# Designing a minibinder for a rosid histidine-containing phosphotransfer protein

The target is a histidine-containing phosphotransfer protein from rosids.

Target sequence: MVGTTLSQELKNYIQSMHDQGVLDHHFDHVKALQNEENPQFVMEVISMFCQDAEIGVAEITRFLNAPVVDFAKVINFVHQLKGSSSSIGGQRMALACRELRQASENRDKERCLEIFERMKQEYNTLRGCLNAISQMERTILENETRRRNP

Starting binder: REREREREEDLEELREMLRQFREDVLEALEESDDEEEREGIISFFKRIFRILIEQFEEALEKRR

Predicted structure:
Amino acid sequence: MVGTTLSQELKNYIQSMHDQGVLDHHFDHVKALQNEENPQFVMEVISMFCQDAEIGVAEITRFLNAPVVDFAKVINFVHQLKGSSSSIGGQRMALACRELRQASENRDKERCLEIFERMKQEYNTLRGCLNAISQMERTILENETRRRNP
Amino acid sequence: REREREREEDLEELREMLRQFREDVLEALEESDDEEEREGIISFFKRIFRILIEQFEEALEKRR
Repeated sequence: MVGTTLSQELKNYIQSMHDQGVLDHHFDHVKALQNEENPQFVMEVISMFCQDAEIGVAEITRFLNAPVVDFAKVINFVHQLKGSSSSIGGQRMALACRELRQASENRDKERCLEIFERMKQEYNTLRGCLNAISQMERTILENETRRRNP
Repeated sequence: REREREREEDLEELREMLRQFREDVLEALEESDDEEEREGIISFFKRIFRILIEQFEEALEKRR
């Protein structure tokens, strides 16, 4: 295992997520905004996205399981999830959000429940990917801090 | 004199990051096929912009 750095491991991981379609080039654009002056940027963006997404998923769950579904509320949360997912590069998640919004506009509860189960699966995949990236970013930052302060 | 040179380099770096950021936002908006998604994109990038600026300001303060 000689010669592989943590930075190279991160690059390889991101490439594998691209190959699986979990991430697209929008994630690369977000990461490109990080430099030595703001080394926690990617970790903070991931944290922000996941916090918002957890709320959105929980609220959509609550509204879809109510005796009478308030589809306008579902659409509002799905709209936010779709925008943030596409912006962070979660293309499969964003597509699932689009399907859920369309079914919600049609007021088709059974279809919404089917799509929402797939959307939750796509979110779990994206969350795992983003958390892994955040952990590698943290380790890289901690190692750089030690080199400056031996 | 050295401090002034450092500030000029920091400002130039910030300008380049903001140019990149603007291009990323414009691309994301262009790729969107509905107006409601664009609102979500704008909201998300506004929060990203806040993070970006706050971290850059913190970096400048640490050089004081």

Every structure and every shift in binding here comes from computation, not experiment.

## F44Y

Q: Does F44Y, in the binder's second helix, help or harm binding?

A: It harms predicted binding badly. Binder Phe44 nestles among the target's Met48, Phe49, Ser84, Ser87 and Ile88, and tyrosine keeps all but Ile88. Its hydroxyl is probably hard to accommodate in this largely nonpolar pocket. The starting design remains the baseline.

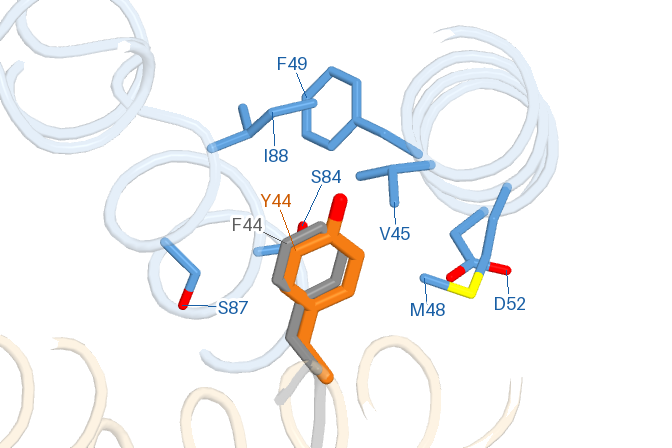
F44Y, with the old side chain in gray, the new in orange, and target residues including Met48, Phe49 and Ile88 in blue. Throughout, dashed lines are the polar contacts of just the one model drawn; only those that persist from model to model count as bonds in the text.

## Q55A

Q: Does Q55A, later in that helix, disrupt association with the target?

A: No, modelled association is essentially unaffected. Alanine still touches target Asn38 but gives up glutamine's contact with target Phe41 and hydrogen bond to Glu44, so these seem dispensable. The baseline keeps Gln55.

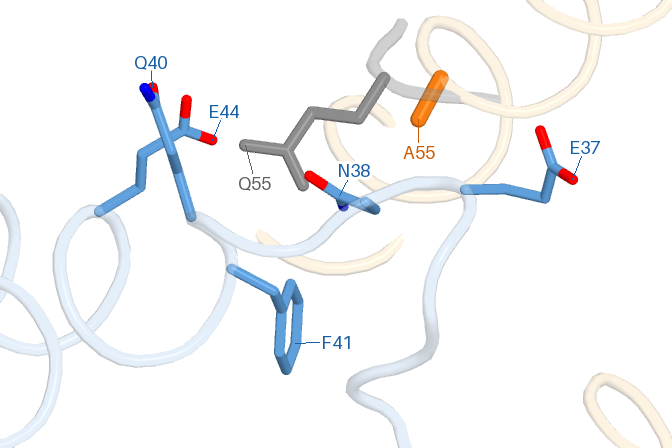
Q55A beside target Asn38, Phe41 and Glu44.

## A28D

Q: Does A28D, in the binder's first helix, reduce binding?

A: Yes, predicted binding falls sharply, so Ala28 stays. Alanine only grazes target His26, whereas aspartate presses against it and forms a hydrogen bond. The added contacts don't explain the loss, though partly burying a charge may cost more than the bond repays.

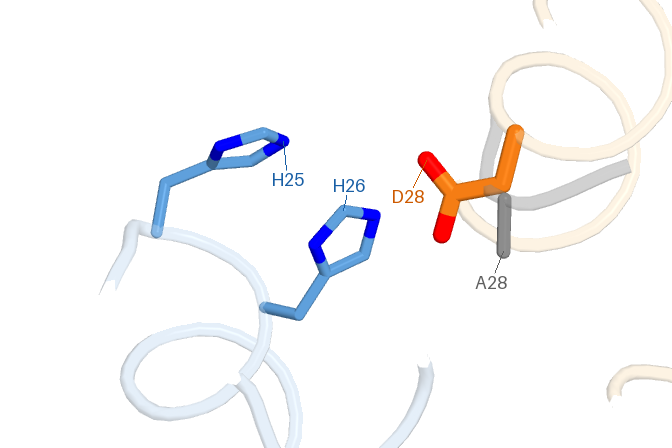
A28D beside target His25 and His26.

## E31A/R47N

Q: Is E31A/R47N, a mutation in each helix, a help or a harm?

A: Neither, really, by prediction, and the pair is dropped. Binder Ala31 loses glutamate's hydrogen bond to target His26. Binder Asn47 loses arginine's salt bridge to target Asp52 but still meets Met48. Neither polar link looks essential, perhaps because water competes for such partners.

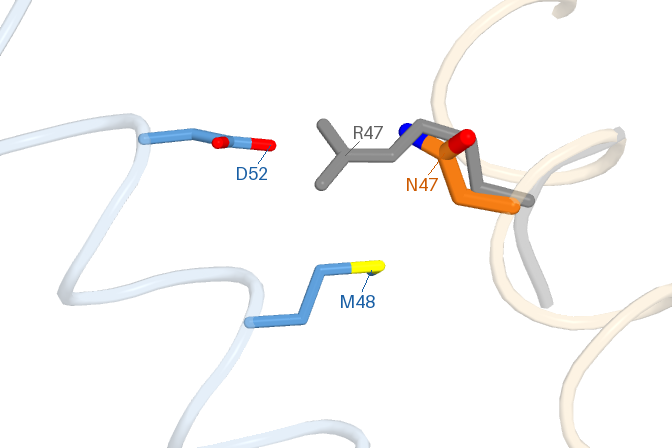
R47N with target Met48 and Asp52.

## F45M

Q: Does F45M, in the second helix, disrupt association?

A: No, it promotes association in the model and joins the baseline. Both side chains rest against target Ser87, while neighboring binder Phe44 trades target Ile88 for Val45. Flexible methionine may let the helix settle more comfortably than a rigid ring does, but the contacts offer no clear explanation.

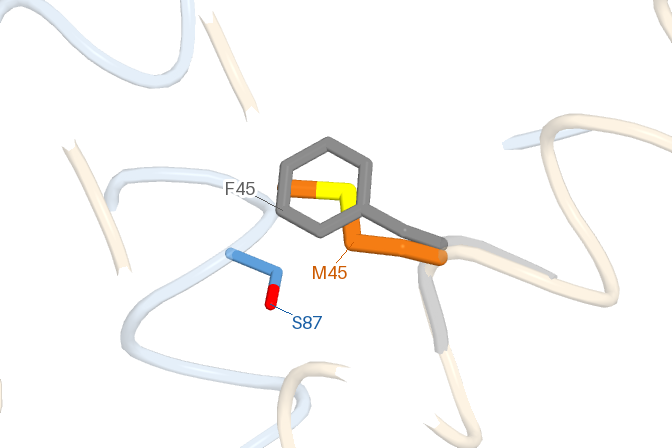
F45M next to target Ser87.

## D34A/I48V

Q: Does D34A/I48V, in the binder's loop and second helix, reduce binding?

A: No, predicted binding holds. Binder Ala34 gives up aspartate's salt bridge to target Arg101 and only brushes His79. Binder Val48, though smaller than isoleucine, still reaches target Phe41 and Val45, which may be why the trim is tolerated. Neither mutation is kept.

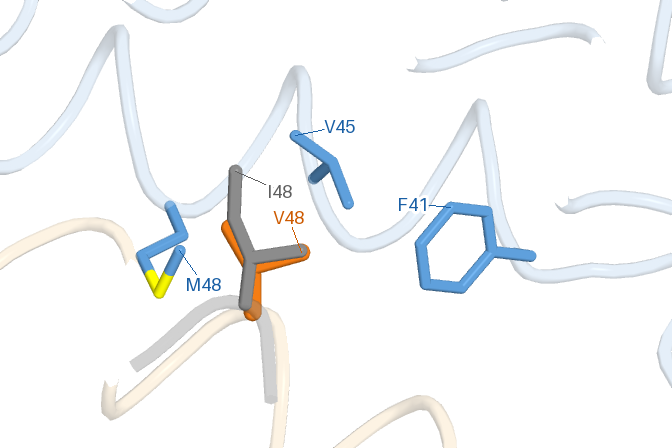
I48V with target Phe41, Val45 and Met48.

## E37P

Q: Plainly, does E37P, near the start of the second helix, help or harm?

A: It harms computed binding and is discarded. Binder Glu37 forms a salt bridge with target Lys82 and a hydrogen bond with Ser86. Proline loses both and leans on target His79 instead. The missing charge is a plausible cause, as is proline's constraint on the backbone.

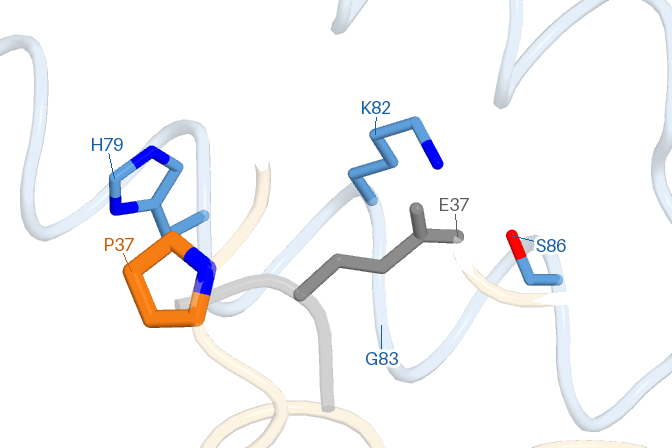
E37P among target His79, Lys82 and Ser86.

## Q55H

Q: Does Q55H disrupt the binder's association with the target?

A: No, predicted association is about the same, and the baseline stands. Histidine keeps glutamine's contact with target Asn38, loses Phe41 and hydrogen-bonds to Glu44. That bond again seems to count for little.

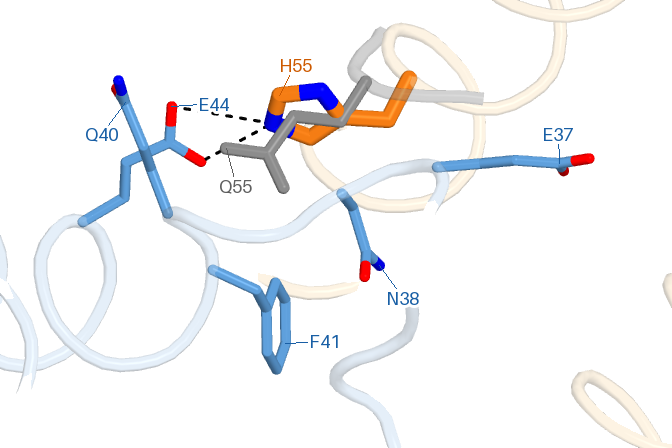
Q55H near target Asn38, Phe41 and Glu44.

## Q55A on the F45M baseline

Q: With binder Met45 in place, does Q55A reduce binding?

A: No, modelled binding holds here too. Alanine retains target Asn38 and lets go of Phe41, suggesting that this position asks little of its side chain. The mutation is not carried forward.

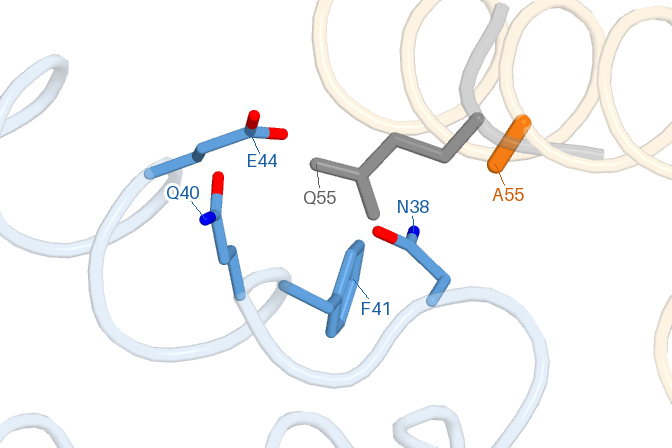
Q55A with target Asn38, Gln40, Phe41 and Glu44.

## D24L/F44Y

Q: Does D24L/F44Y, which alters both helices, help or harm?

A: It greatly harms predicted binding and is rejected. Binder Leu24 keeps aspartate's contact with target His29 and adds Val30, while binder Tyr44 loses phenylalanine's contact with target Val45. Tyrosine is the likelier culprit given its earlier showing alone, but leucine's effect isn't isolated.

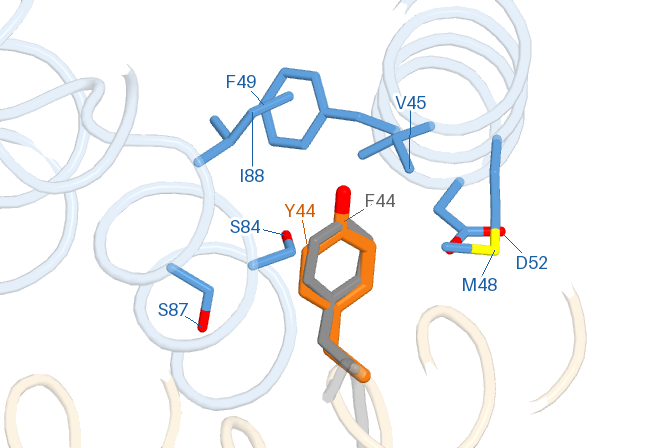
F44Y among target Val45, Met48, Phe49 and Ser87.

## I51A

Q: Does I51A, in the second helix, disrupt association?

A: Yes, association is predicted to weaken, so Ile51 stays. Isoleucine lies across the target's Phe41, Glu44, Val45 and Met48, a patch that alanine hardly reaches. Binder Gln55 gains a hydrogen bond to target Glu44, but that apparently cannot replace the lost hydrophobic bulk.

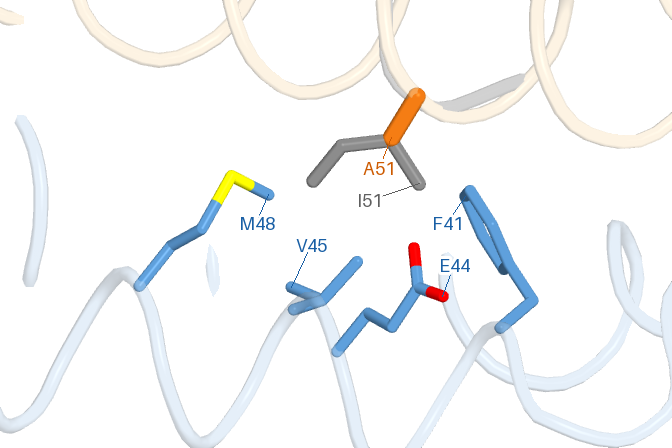
I51A facing target Phe41, Glu44, Val45 and Met48.

## E37Q/F44L

Q: Does E37Q/F44L reduce binding to the target?

A: Yes, predicted binding drops steeply, and the baseline is unchanged. The model cannot place this variant reliably, so its contacts are unknown. Glutamine removes the charge that pairs with target Lys82, and leucine removes the ring beside target Phe49. Either or both could be responsible.

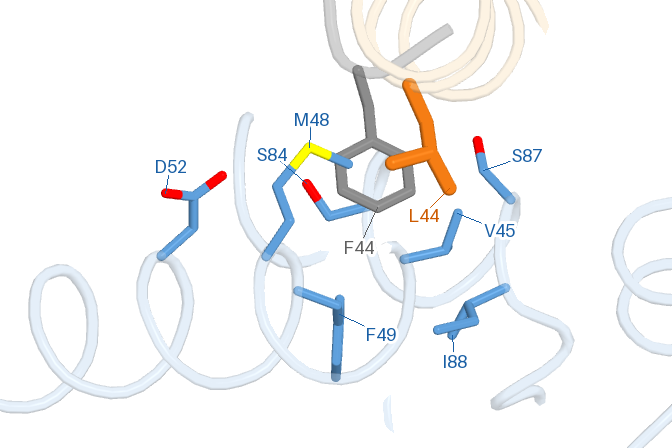
F44L with target Met48, Phe49, Ser84 and Ser87.

## E36N/R47Y

Q: Does E36N/R47Y, in the second helix, help binding or harm it?

A: It does severe harm in the model, and neither mutation is kept. Binder Asn36 touches target His79 as glutamate does. Binder Tyr47 keeps target Met48 but loses the Asp52 salt bridge, and binder Ile51 slips off Met48. E31A/R47N loses that same bridge without penalty, so tyrosine's bulk or the new Asn36 may matter more.

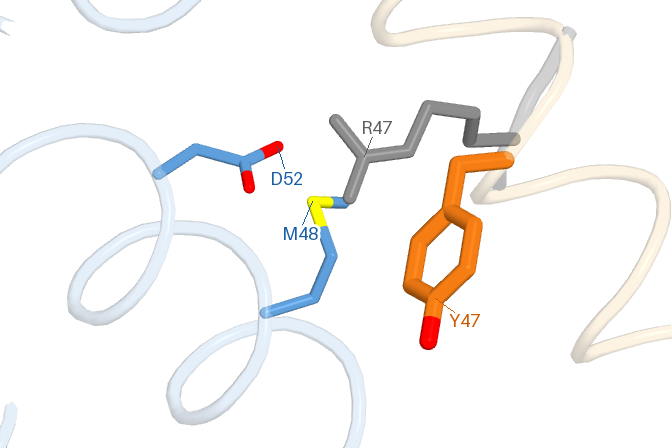
R47Y beside target Met48 and Asp52.

## F44H/Q55F

Q: Does F44H/Q55F disrupt association?

A: Yes, computed association is badly disrupted, and the pair is set aside. No trustworthy bound structure emerges. Since binder position 55 tolerates other mutations, suspicion falls on polar histidine in Phe44's greasy pocket, although Phe55 may contribute.

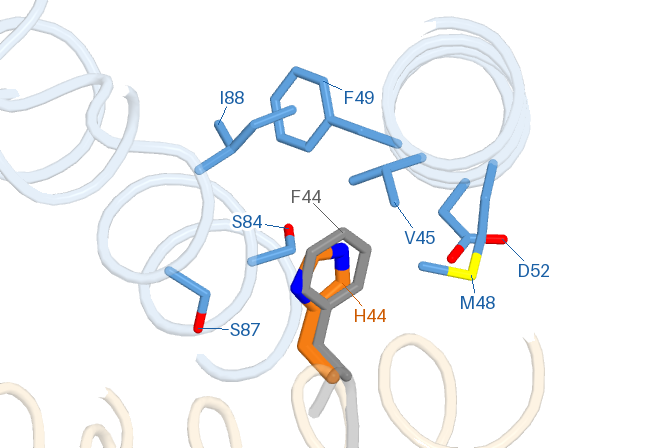
F44H with target Val45, Met48, Phe49 and Ile88.

## E36G/E37D

Q: Does E36G/E37D, at the start of the second helix, reduce binding?

A: No, it increases predicted binding, and both mutations enter the baseline. Binder Gly36 largely withdraws from target His79. Binder Asp37 keeps the salt bridge to target Lys82 and swaps the Ser86 hydrogen bond for bonds to His79, including one through the backbone. Binder Asp33 also gains a salt bridge to target Arg101. The smaller residues may allow a closer fit, but neither can be credited alone.

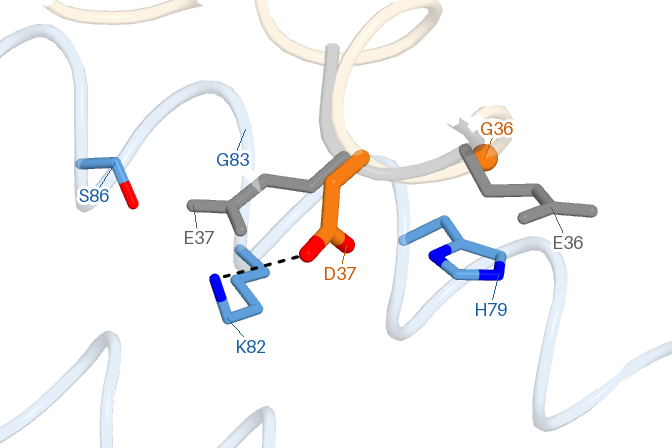
E36G/E37D with target His79, Lys82, Gly83 and Ser86.

## S32Q/L52M

Q: Does S32Q/L52M, in the loop and second helix, help or harm?

A: Neither, really: expected binding stays level, and the pair is not adopted. Binder Ser32 has no steady partner, while Gln32 hydrogen-bonds to target Lys82. Binder Asp33 loses its bridge to that lysine, possibly cancelling any gain. Binder Met52 meets target Phe41 just as leucine does.

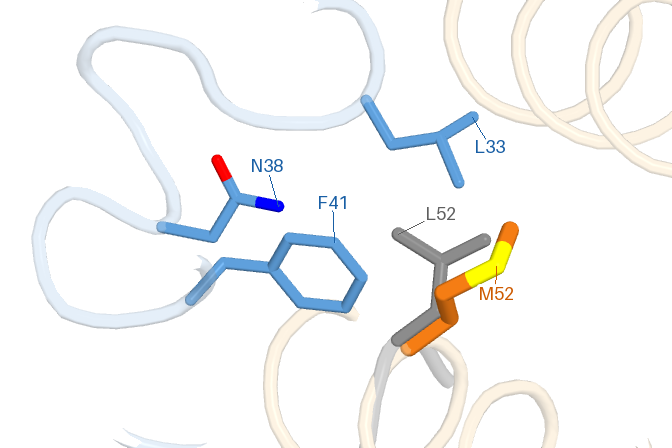
L52M near target Leu33, Asn38 and Phe41.

## What this target wants from a binder

The best design carries F45M/E36G/E37D and is predicted to bind better than the starting one.

Final sequence: REREREREEDLEELREMLRQFREDVLEALEESDDEGDREGIISFMKRIFRILIEQFEEALEKRR

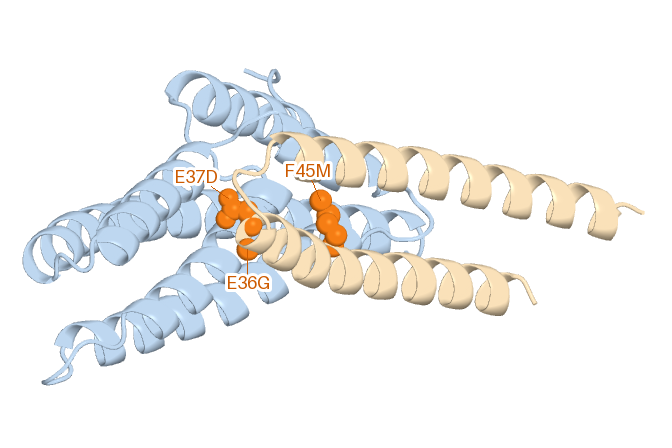
The final complex, with the target in pale blue, the binder in pale orange and the mutated side chains as orange spheres.

The predictions favor a hydrophobic face on the binder's second helix. It has phenylalanine at 44 against target Met48, Phe49, Ser84 and Ser87, and a bulky nonpolar residue at 51 over target Phe41 and Met48. Methionine is preferred to phenylalanine at binder position 45, while isoleucine or valine appears to serve at 48.

Near the binder's loop, they favor an acidic residue at 37 facing target Lys82, with aspartate alongside Gly36 the best combination tried. Binder position 55 is permissive, and the polar links from binder Glu31, Asp34 and Arg47 appear expendable.

In the binder, the predictions argue against tyrosine at 44, aspartate at 28, proline at 37 and alanine at 51. They also disfavor E37Q/F44L, F44H/Q55F and E36N/R47Y, where the blame cannot be divided. Every variant that replaces Phe44 fares far worse in the model, making that ring the first thing to preserve.